The binder covers a patch of strands and adjoining loops on a C-type lysozyme inhibitor domain-containing protein from Alphaproteobacteria. The strands offer a mix of tyrosines, asparagines and small nonpolar side chains, while the loops are rich in alanine, serine and glycine.

Target sequence: MRGFAAITVSVLAGSVSTVQADVLQIELPGAVEQVEAVYRCPDTEISATYYNAESNALAVLRFGDQTLVMTNVLAASGAKYAGGPYVWWTKGETADLYDLMKGEDAAPVSCTEVK

Starting design, an 82-residue minibinder: RRRRIERRALRRFRRTGQLTEADFAFLQRFLGRGMARRFLGALEAYYEKHKNDPSLSPQDRIELANNYRNYRAFFLRAIRAQ

Backbone model:
């Protein structure tokens, strides 16, 4: 028989605030379009969020334990993004992830968008 | 010879809104004000024709917008250079 133990303890005052990722706010001129896509890669899955504004474009990639913020750069075709040691180059439903630390001749990880 | 390469690249660019890697390298090396004006004209026409195309996927629209923004800056910079 459980007494009246007036509920003693909601998890309370000591409630642990989950550590949340910080938010970065960037004011850009004009409307910003957000598009999400998921890519199947040989050994992993990459989630991408694309932010397109009038004068700027970003890609945020998530794979493994990493979050990588990348900026759009000029390319002959497709959409090419650079950030840290990586290049992310999309063309239609395909995307290649280059790791510049592996040298210029290293093959990229080739991925395909999940519909 | 440069004129032939330019004409081929410009025809492809008018048709596809894109450059091959070889044509891109050629433009990076040889782009002058006159060439830049011709390519800018082709860019504006291509973008105007396709910007409201309902058959474009979301990824196609992103690619079109990125290419327009980046190529436009590239050509305008060459037009405005000393």
């Amino acid at each position: 028989m459980r007494g009246f133990a007036a509920i003693t303890v909601s998890v309370l005052a000591g409630s642990v605030s989950t550590v949340q990722a910080d938010v970065l706010q960037i004011e850009l001129p004009g409307a910003v379009e957000q598009v999400e896509a998921v890519y199947r890669c040989p050994d992993t899955e990459i989630s991408a969020t694309y932010y397109n504004a009038e004068s700027n474009a970003l890609a945020v990639l998530r794979f493994g334990d990493q979050t990588l913020v990348m900026t759009n750069v000029l390319a002959a075709s497709g959409a090419k993004y650079a950030g840290g040691p990586y290049v992310w180059w999309t063309k239609g439903e395909t995307a290649d992830l280059y790791d510049l630390m592996k040298g210029e001749d290293a093959a990229p990880v080739s991925c395909t968008e999940v519909k | 010879r440069r004129r032939r390469i330019e004409r081929r690249a410009l025809r492809r660019f008018r048709r596809t809104g894109q450059l091959t890697e070889a044509d891109f390298a050629f433009l990076q090396r040889f782009l002058g004000r006159g060439m830049a004006r011709r390519f800018l004209g082709a860019l504006e026409a291509y973008y105007e024709k396709h910007k409201n195309d309902p058959s474009l996927s979301p990824q196609d629209r992103i690619e079109l917008a990125n290419n327009y923004r980046n190529y436009r800056a590239f050509f305008l910079r060459a037009i405005r250079a000393q």

All structures and binding outcomes here are computed, and none has been measured. Each mutant is made from the current lead, initially the starting design, and compared with it. Substitutions always refer to the binder.

Binder F24, in helix 2, rests against target L74, A75 and A76. Would you expect F24L to destabilise the complex?

Result: No, predicted stability stays about the same, and the lead is unchanged. Leucine reaches only target A76, which suggests that the full aromatic ring is dispensable.

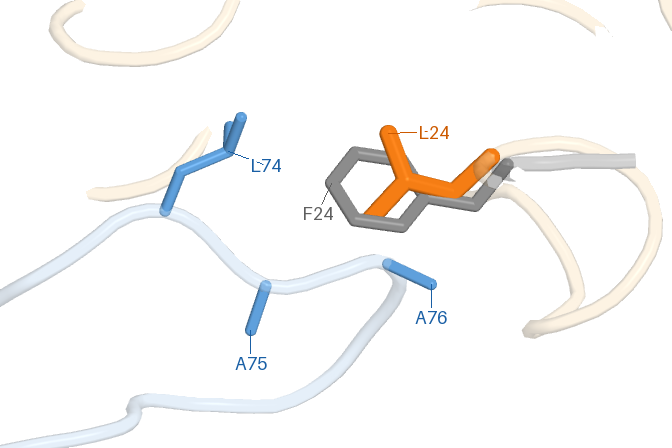
F24L beside target L74, A75 and A76, with the old side chain gray, the new one orange and target residues blue. The close-ups each come from a single predicted structure, whose polar contacts are dashed; the text goes by what most predictions agree on, which may be fewer bonds.

Binder N67, in helix 4, only grazes target G78. Is N67D at least as good as the current lead?

Result: No, it is predicted to fall far short. The mutant cannot be placed reliably on the target. One possibility is that a negative charge is poorly tolerated so near the loop's backbone.

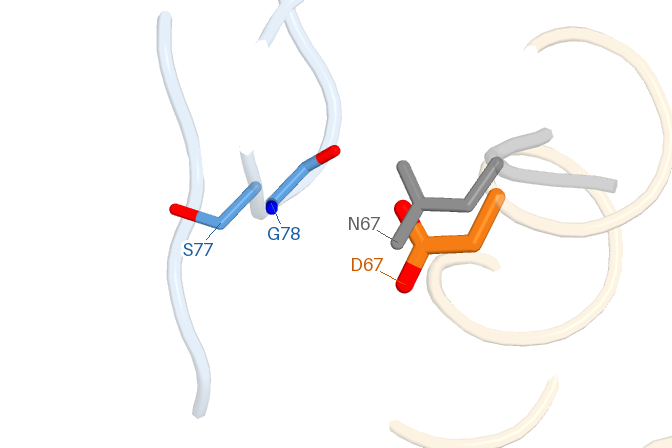
N67D near target S77 and G78.

Binder Q18, in a loop, leans on target S77. Before Q18V goes on the order sheet, does it hurt binding?

Result: Yes, predicted binding suffers. There is no dependable structure to inspect, but valine branches close to the backbone and may suit this binder loop poorly.

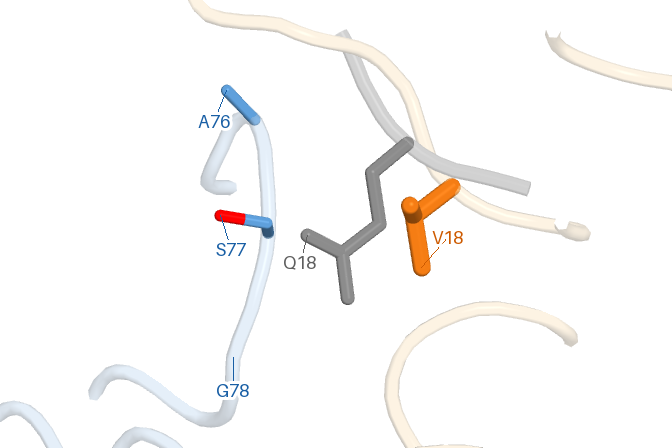
Q18V near target A76, S77 and G78.

Binder F24 covers target L74 through A76, and binder R61 forms a salt bridge with target E33. Would you expect F24G/R61W to destabilise the complex?

Result: Yes, the predicted loss is large, and no convincing bound arrangement emerges. Glycine removes a nonpolar side chain and may loosen helix 2, while tryptophan cannot make the salt bridge. Either or both could be responsible.

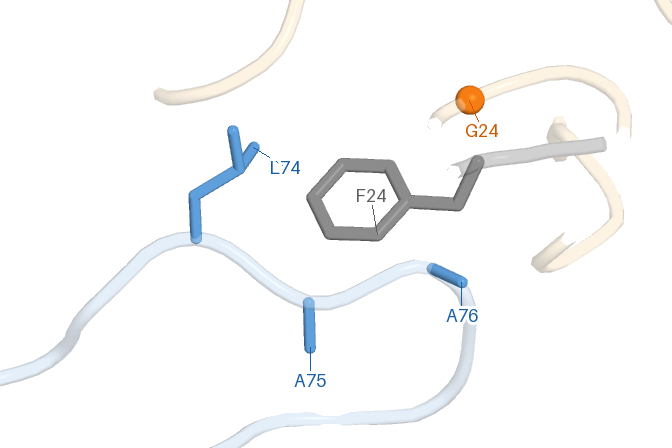
F24G beside target L74, A75 and A76.

Binder Q18 touches target S77, and binder F74 lies against target L74. Does Q18F/F74L measure up to the current lead?

Result: Yes, it is predicted to match the lead, without replacing it. Binder F18 still meets target S77, the new leucine only brushes target L74, and the salt bridge from binder R61 disappears. These losses may be cheap, or the substitutions may offset each other.

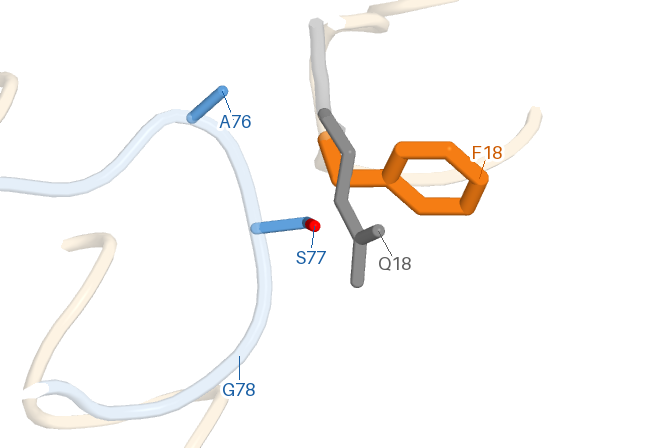
Q18F near target A76, S77 and G78.

Binder N66, in helix 4, touches target N72 and hydrogen-bonds to target Y81. Would ordering N66H cost any binding?

Result: No, it is predicted to be essentially neutral, so the lead stays. Histidine keeps the hydrogen bond and sits against target A57, N72, A79 and Y81. The site seems to accept a small ring without rewarding it.

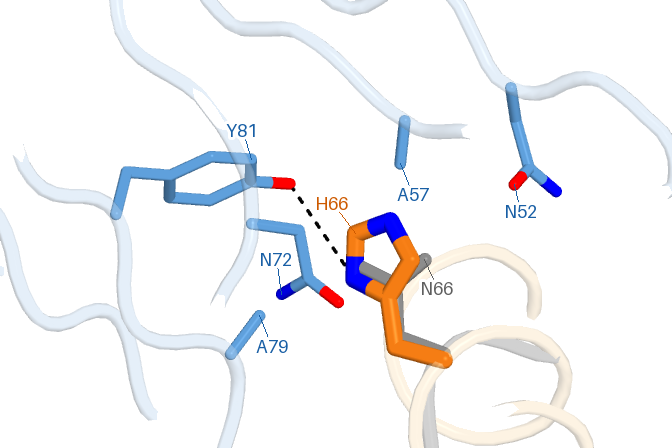
N66H among target A57, N72, A79 and Y81.

Binder R69, in helix 4, hydrogen-bonds to target N72 and the A53 backbone and lies along S55 and N56. Binder F24 covers target L74 through A76. Would you expect F24V/R69T to destabilise the complex?

Result: Yes, the complex is predicted to be much less stable, and its geometry is uncertain. Both replacements are shorter and beta-branched, so lost reach or weaker helices could contribute, though neither substitution can be singled out.

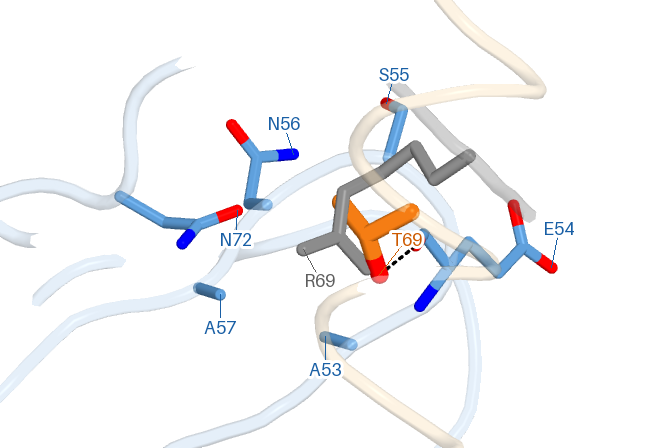
R69T near target A53, S55, N56 and N72.

Binder E63, in helix 4, touches target G78 and hydrogen-bonds to its backbone. Does E63R clear the bar set by the current lead?

Result: Yes, it draws level in the prediction, and the lead is retained. Arginine contacts target G78, A79 and G92, bonding to T90 and the G92 backbone. Binder Q59 gains a hydrogen bond to target E113, while binder I62 leaves target Y50. The gains and losses may cancel.

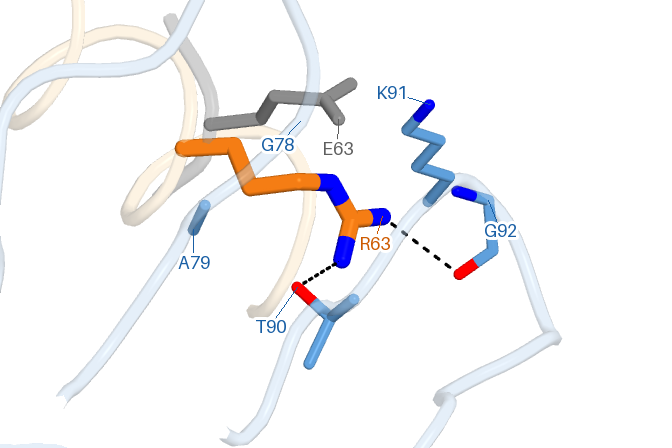
E63R among target G78, A79, T90 and G92.

Binder R69 spans target A53, S55, N56 and N72, while binder F74 meets target L74. Before R69N/F74M is ordered, does it hurt binding?

Result: No, predicted binding is about the same, and the lead stands. Asparagine touches target S55 and bonds to the E54 backbone, and methionine keeps contact with target L74. Binder N66 gains a bond to target N52, while binder R61 loses its salt bridge. The replacement contacts may be enough to compensate.

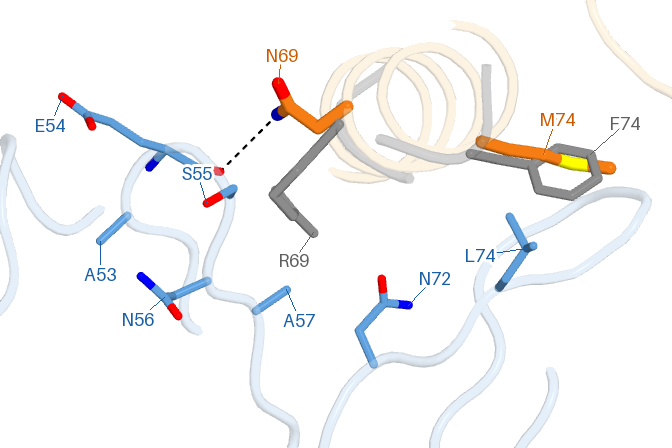
R69N/F74M near target E54, S55, N72 and L74.

Binder N70, in helix 4, hydrogen-bonds to target N72 and touches target L74. Would you expect N70K to destabilise the complex?

Result: Yes, the predicted destabilisation is large. No trustworthy placement is found, but a long, charged lysine probably cannot reproduce the close fit of the short amide.

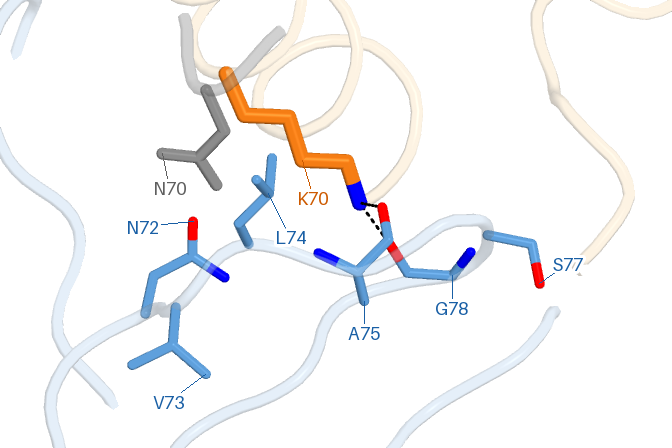
N70K near target N72, V73 and L74.

Binder Q59, early in helix 4, makes only glancing contact with target A37, Y39, Y50, G92 and E113. Is Q59M at least as good as the current lead?

Result: Yes, it is predicted to surpass it and becomes the current lead. Methionine settles against target Y50, where a flexible nonpolar chain plausibly suits the aromatic ring better than an amide does. Binder N66 and the I62 backbone also gain bonds to target N52, while binder R61 loses its salt bridge.

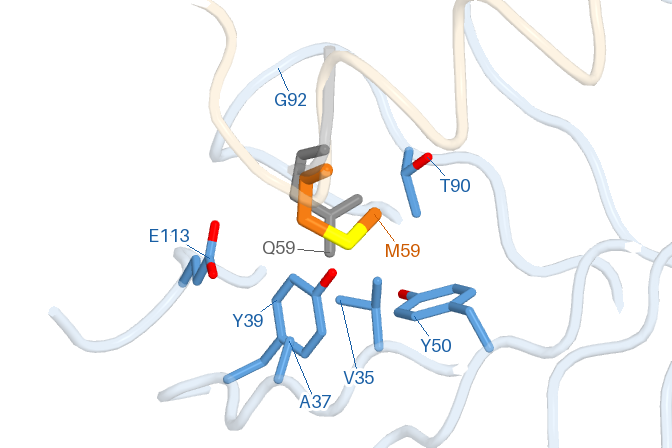
Q59M among target A37, Y39, Y50 and T90.

Binder Y71, in helix 4, hydrogen-bonds to the backbone of target A75 and A76. Before Y71F goes on the order sheet, does it hurt binding?

Result: No, it is predicted to help, and it joins Q59M in the current lead. Phenylalanine gives up those bonds and lies against target L74 and A76. The hydroxyl's bonds may not have repaid the cost of removing it from water beside these nonpolar residues.

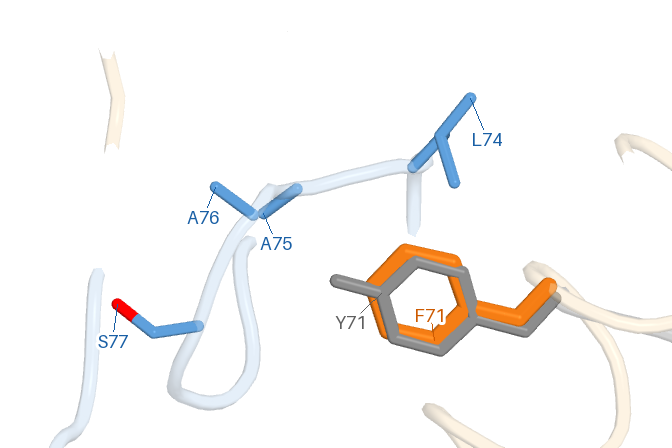
Y71F beside target L74, A75 and A76.

Binder N66 now bonds to target N52 and Y81 and touches N72. Would you expect N66L to destabilise the complex?

Result: No, modelled stability is about the same, and the lead is unchanged. Leucine fits against target A57, N72 and Y81, apparently an even trade of hydrogen bonds for packing. Binder R69 gains a bond to the target A53 backbone, but binder I62 loses its bond to target N52 and binder F71 leaves target L74.

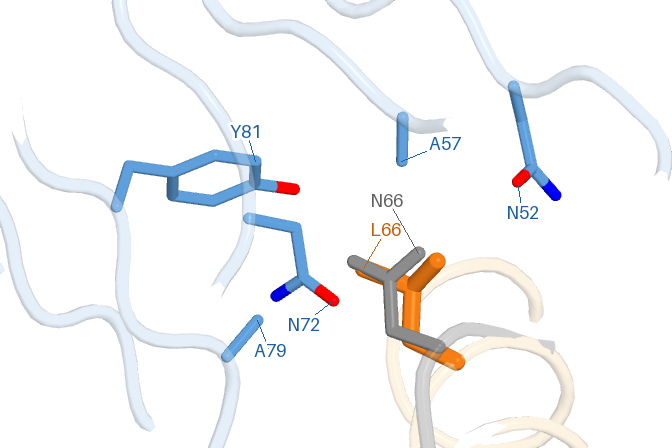
N66L among target N52, A57, N72 and Y81.

Binder N70 still bonds to target N72 and touches target L74. Does N70R measure up to the current lead?

Result: No, it is predicted to fall short. Arginine touches target N72 and L74 but bonds to N56 instead, and binder E63 gains a backbone contact through a hydrogen bond to target G92. Binder I62 loses its bond to target N52. As with lysine, a long cation seems a poor substitute for asparagine.

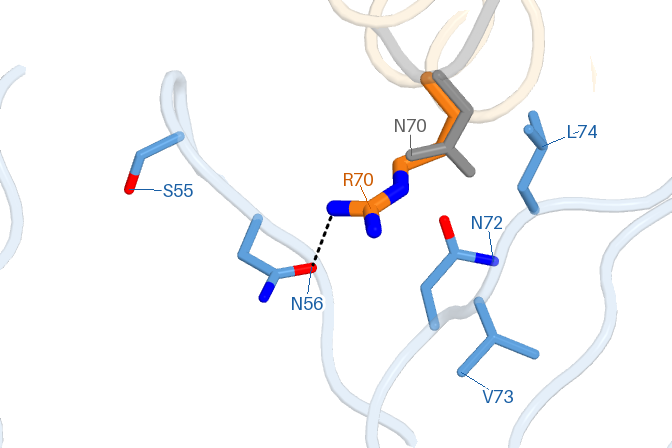
N70R near target N56, N72 and L74.

Binder F24 continues to cover target L74, A75 and A76. Would F24L cost any binding in this lead?

Result: No, it is predicted to be essentially neutral, and the lead stays. Leucine reaches all three target residues this time, again suggesting that a medium nonpolar side chain suffices.

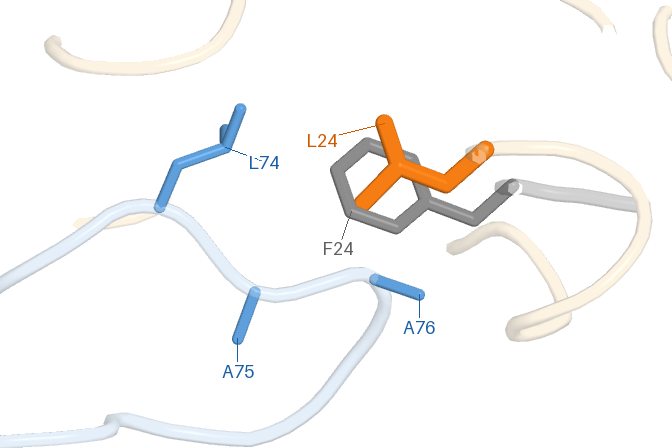
F24L beside target L74, A75 and A76.

In the current lead, binder E63 simply rests against target G78. Would you expect E63H to destabilise the complex?

Result: Yes, predicted stability drops. Histidine contacts target G78, A79, T90 and K91 and bonds to T90, but binder F24 leaves target A75 and binder I62 loses its bond to target N52. The rigid ring may be harder to accommodate than flexible glutamate or arginine.

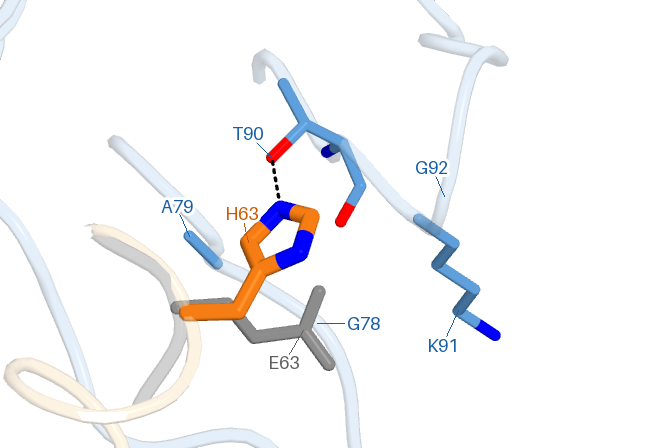
E63H among target G78, A79, T90 and K91.

Binder F24 lies along target L74 through A76, while binder N66 bonds to target N52 and Y81 and touches N72. Does F24L/N66L clear the bar set by the current lead?

Result: Yes, it is predicted to exceed it, and both substitutions are carried forward. Binder L24 keeps the loop contacts, and binder L66 meets target A57 and N72. Binder E21 now touches target A76 and bonds to its backbone, and binder E63 bonds to the target G78 backbone. Binder I62 loses its bond to target N52, and binder N70 leaves target L74. Each substitution alone is neutral, so the gain appears to need both, perhaps through a small shift in how the binder sits.

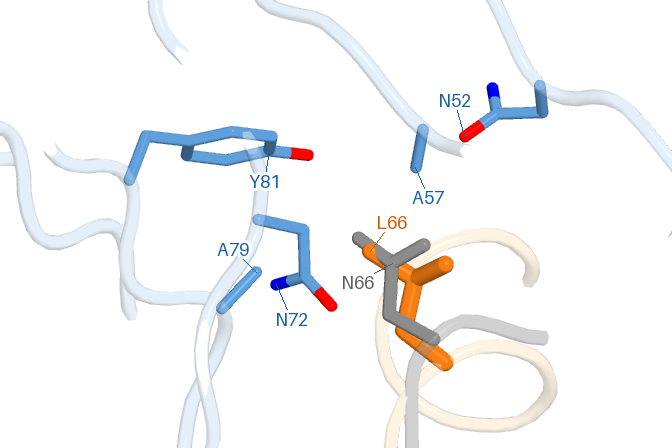
N66L among target N52, A57, N72 and Y81.

Binder L66 sits against target A57 and N72. Before L66F is ordered, does it hurt binding?

Result: Yes, predicted binding suffers greatly, so leucine stays. Phenylalanine keeps those contacts and adds target N52 and Y81, so the contacts do not explain the loss. Its ring, larger than that of the tolerated histidine, may crowd the site.

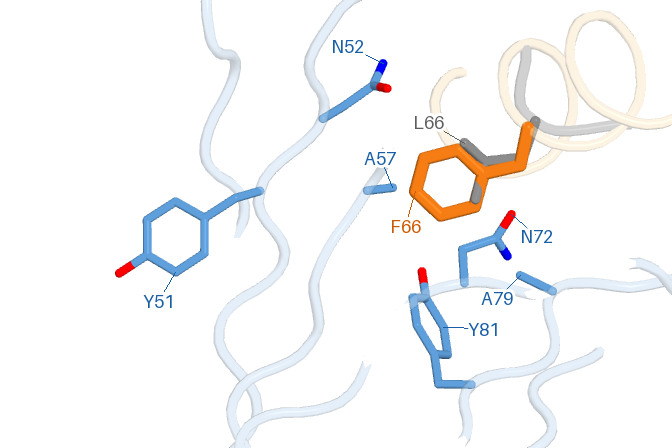
L66F among target N52, A57, N72 and Y81.

The best design overall carries F24L/Q59M/N66L/Y71F and is predicted to be far better than the starting design.

Its sequence: RRRRIERRALRRFRRTGQLTEADLAFLQRFLGRGMARRFLGALEAYYEKHKNDPSLSPMDRIELALNYRNFRAFFLRAIRAQ

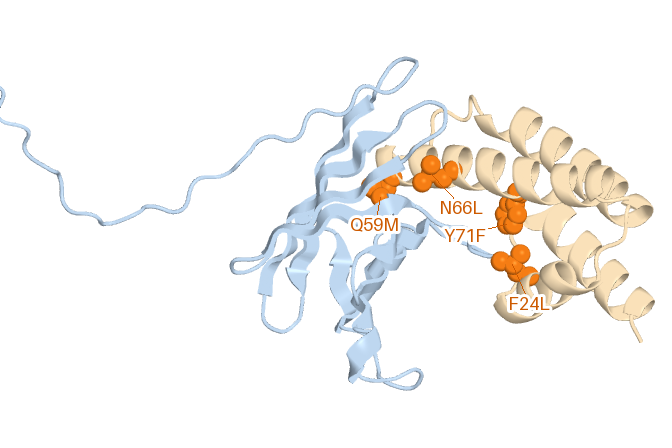
The final complex, with the target pale blue, the binder pale orange and the side chains that differ from the start as orange spheres.

For this target, the predictions favor a binder whose helix 4 carries most of the interface with well-fitted nonpolar side chains. Binder M59 meets target Y50 and T90, beside binder P58 and I62 on target V35. Binder F71 and L24 cover the target loop around L74 and A76, and leucine at binder position 66 helps when paired with L24.

Hydrogen bonds complete the modelled fit. Binder L19, E21, E63 and R69 engage the target's loop backbones, and the short amide of binder N70 pairs with target N72, whereas the salt bridge from binder R61 appears dispensable.

On the binder, the predictions argue against lysine or arginine at 70, aspartate at 67, phenylalanine at 66, histidine at 63, valine at 18, and the pairs F24G/R61W and F24V/R69T. They favor side chains of suitable size and polarity over those that merely touch more of the target.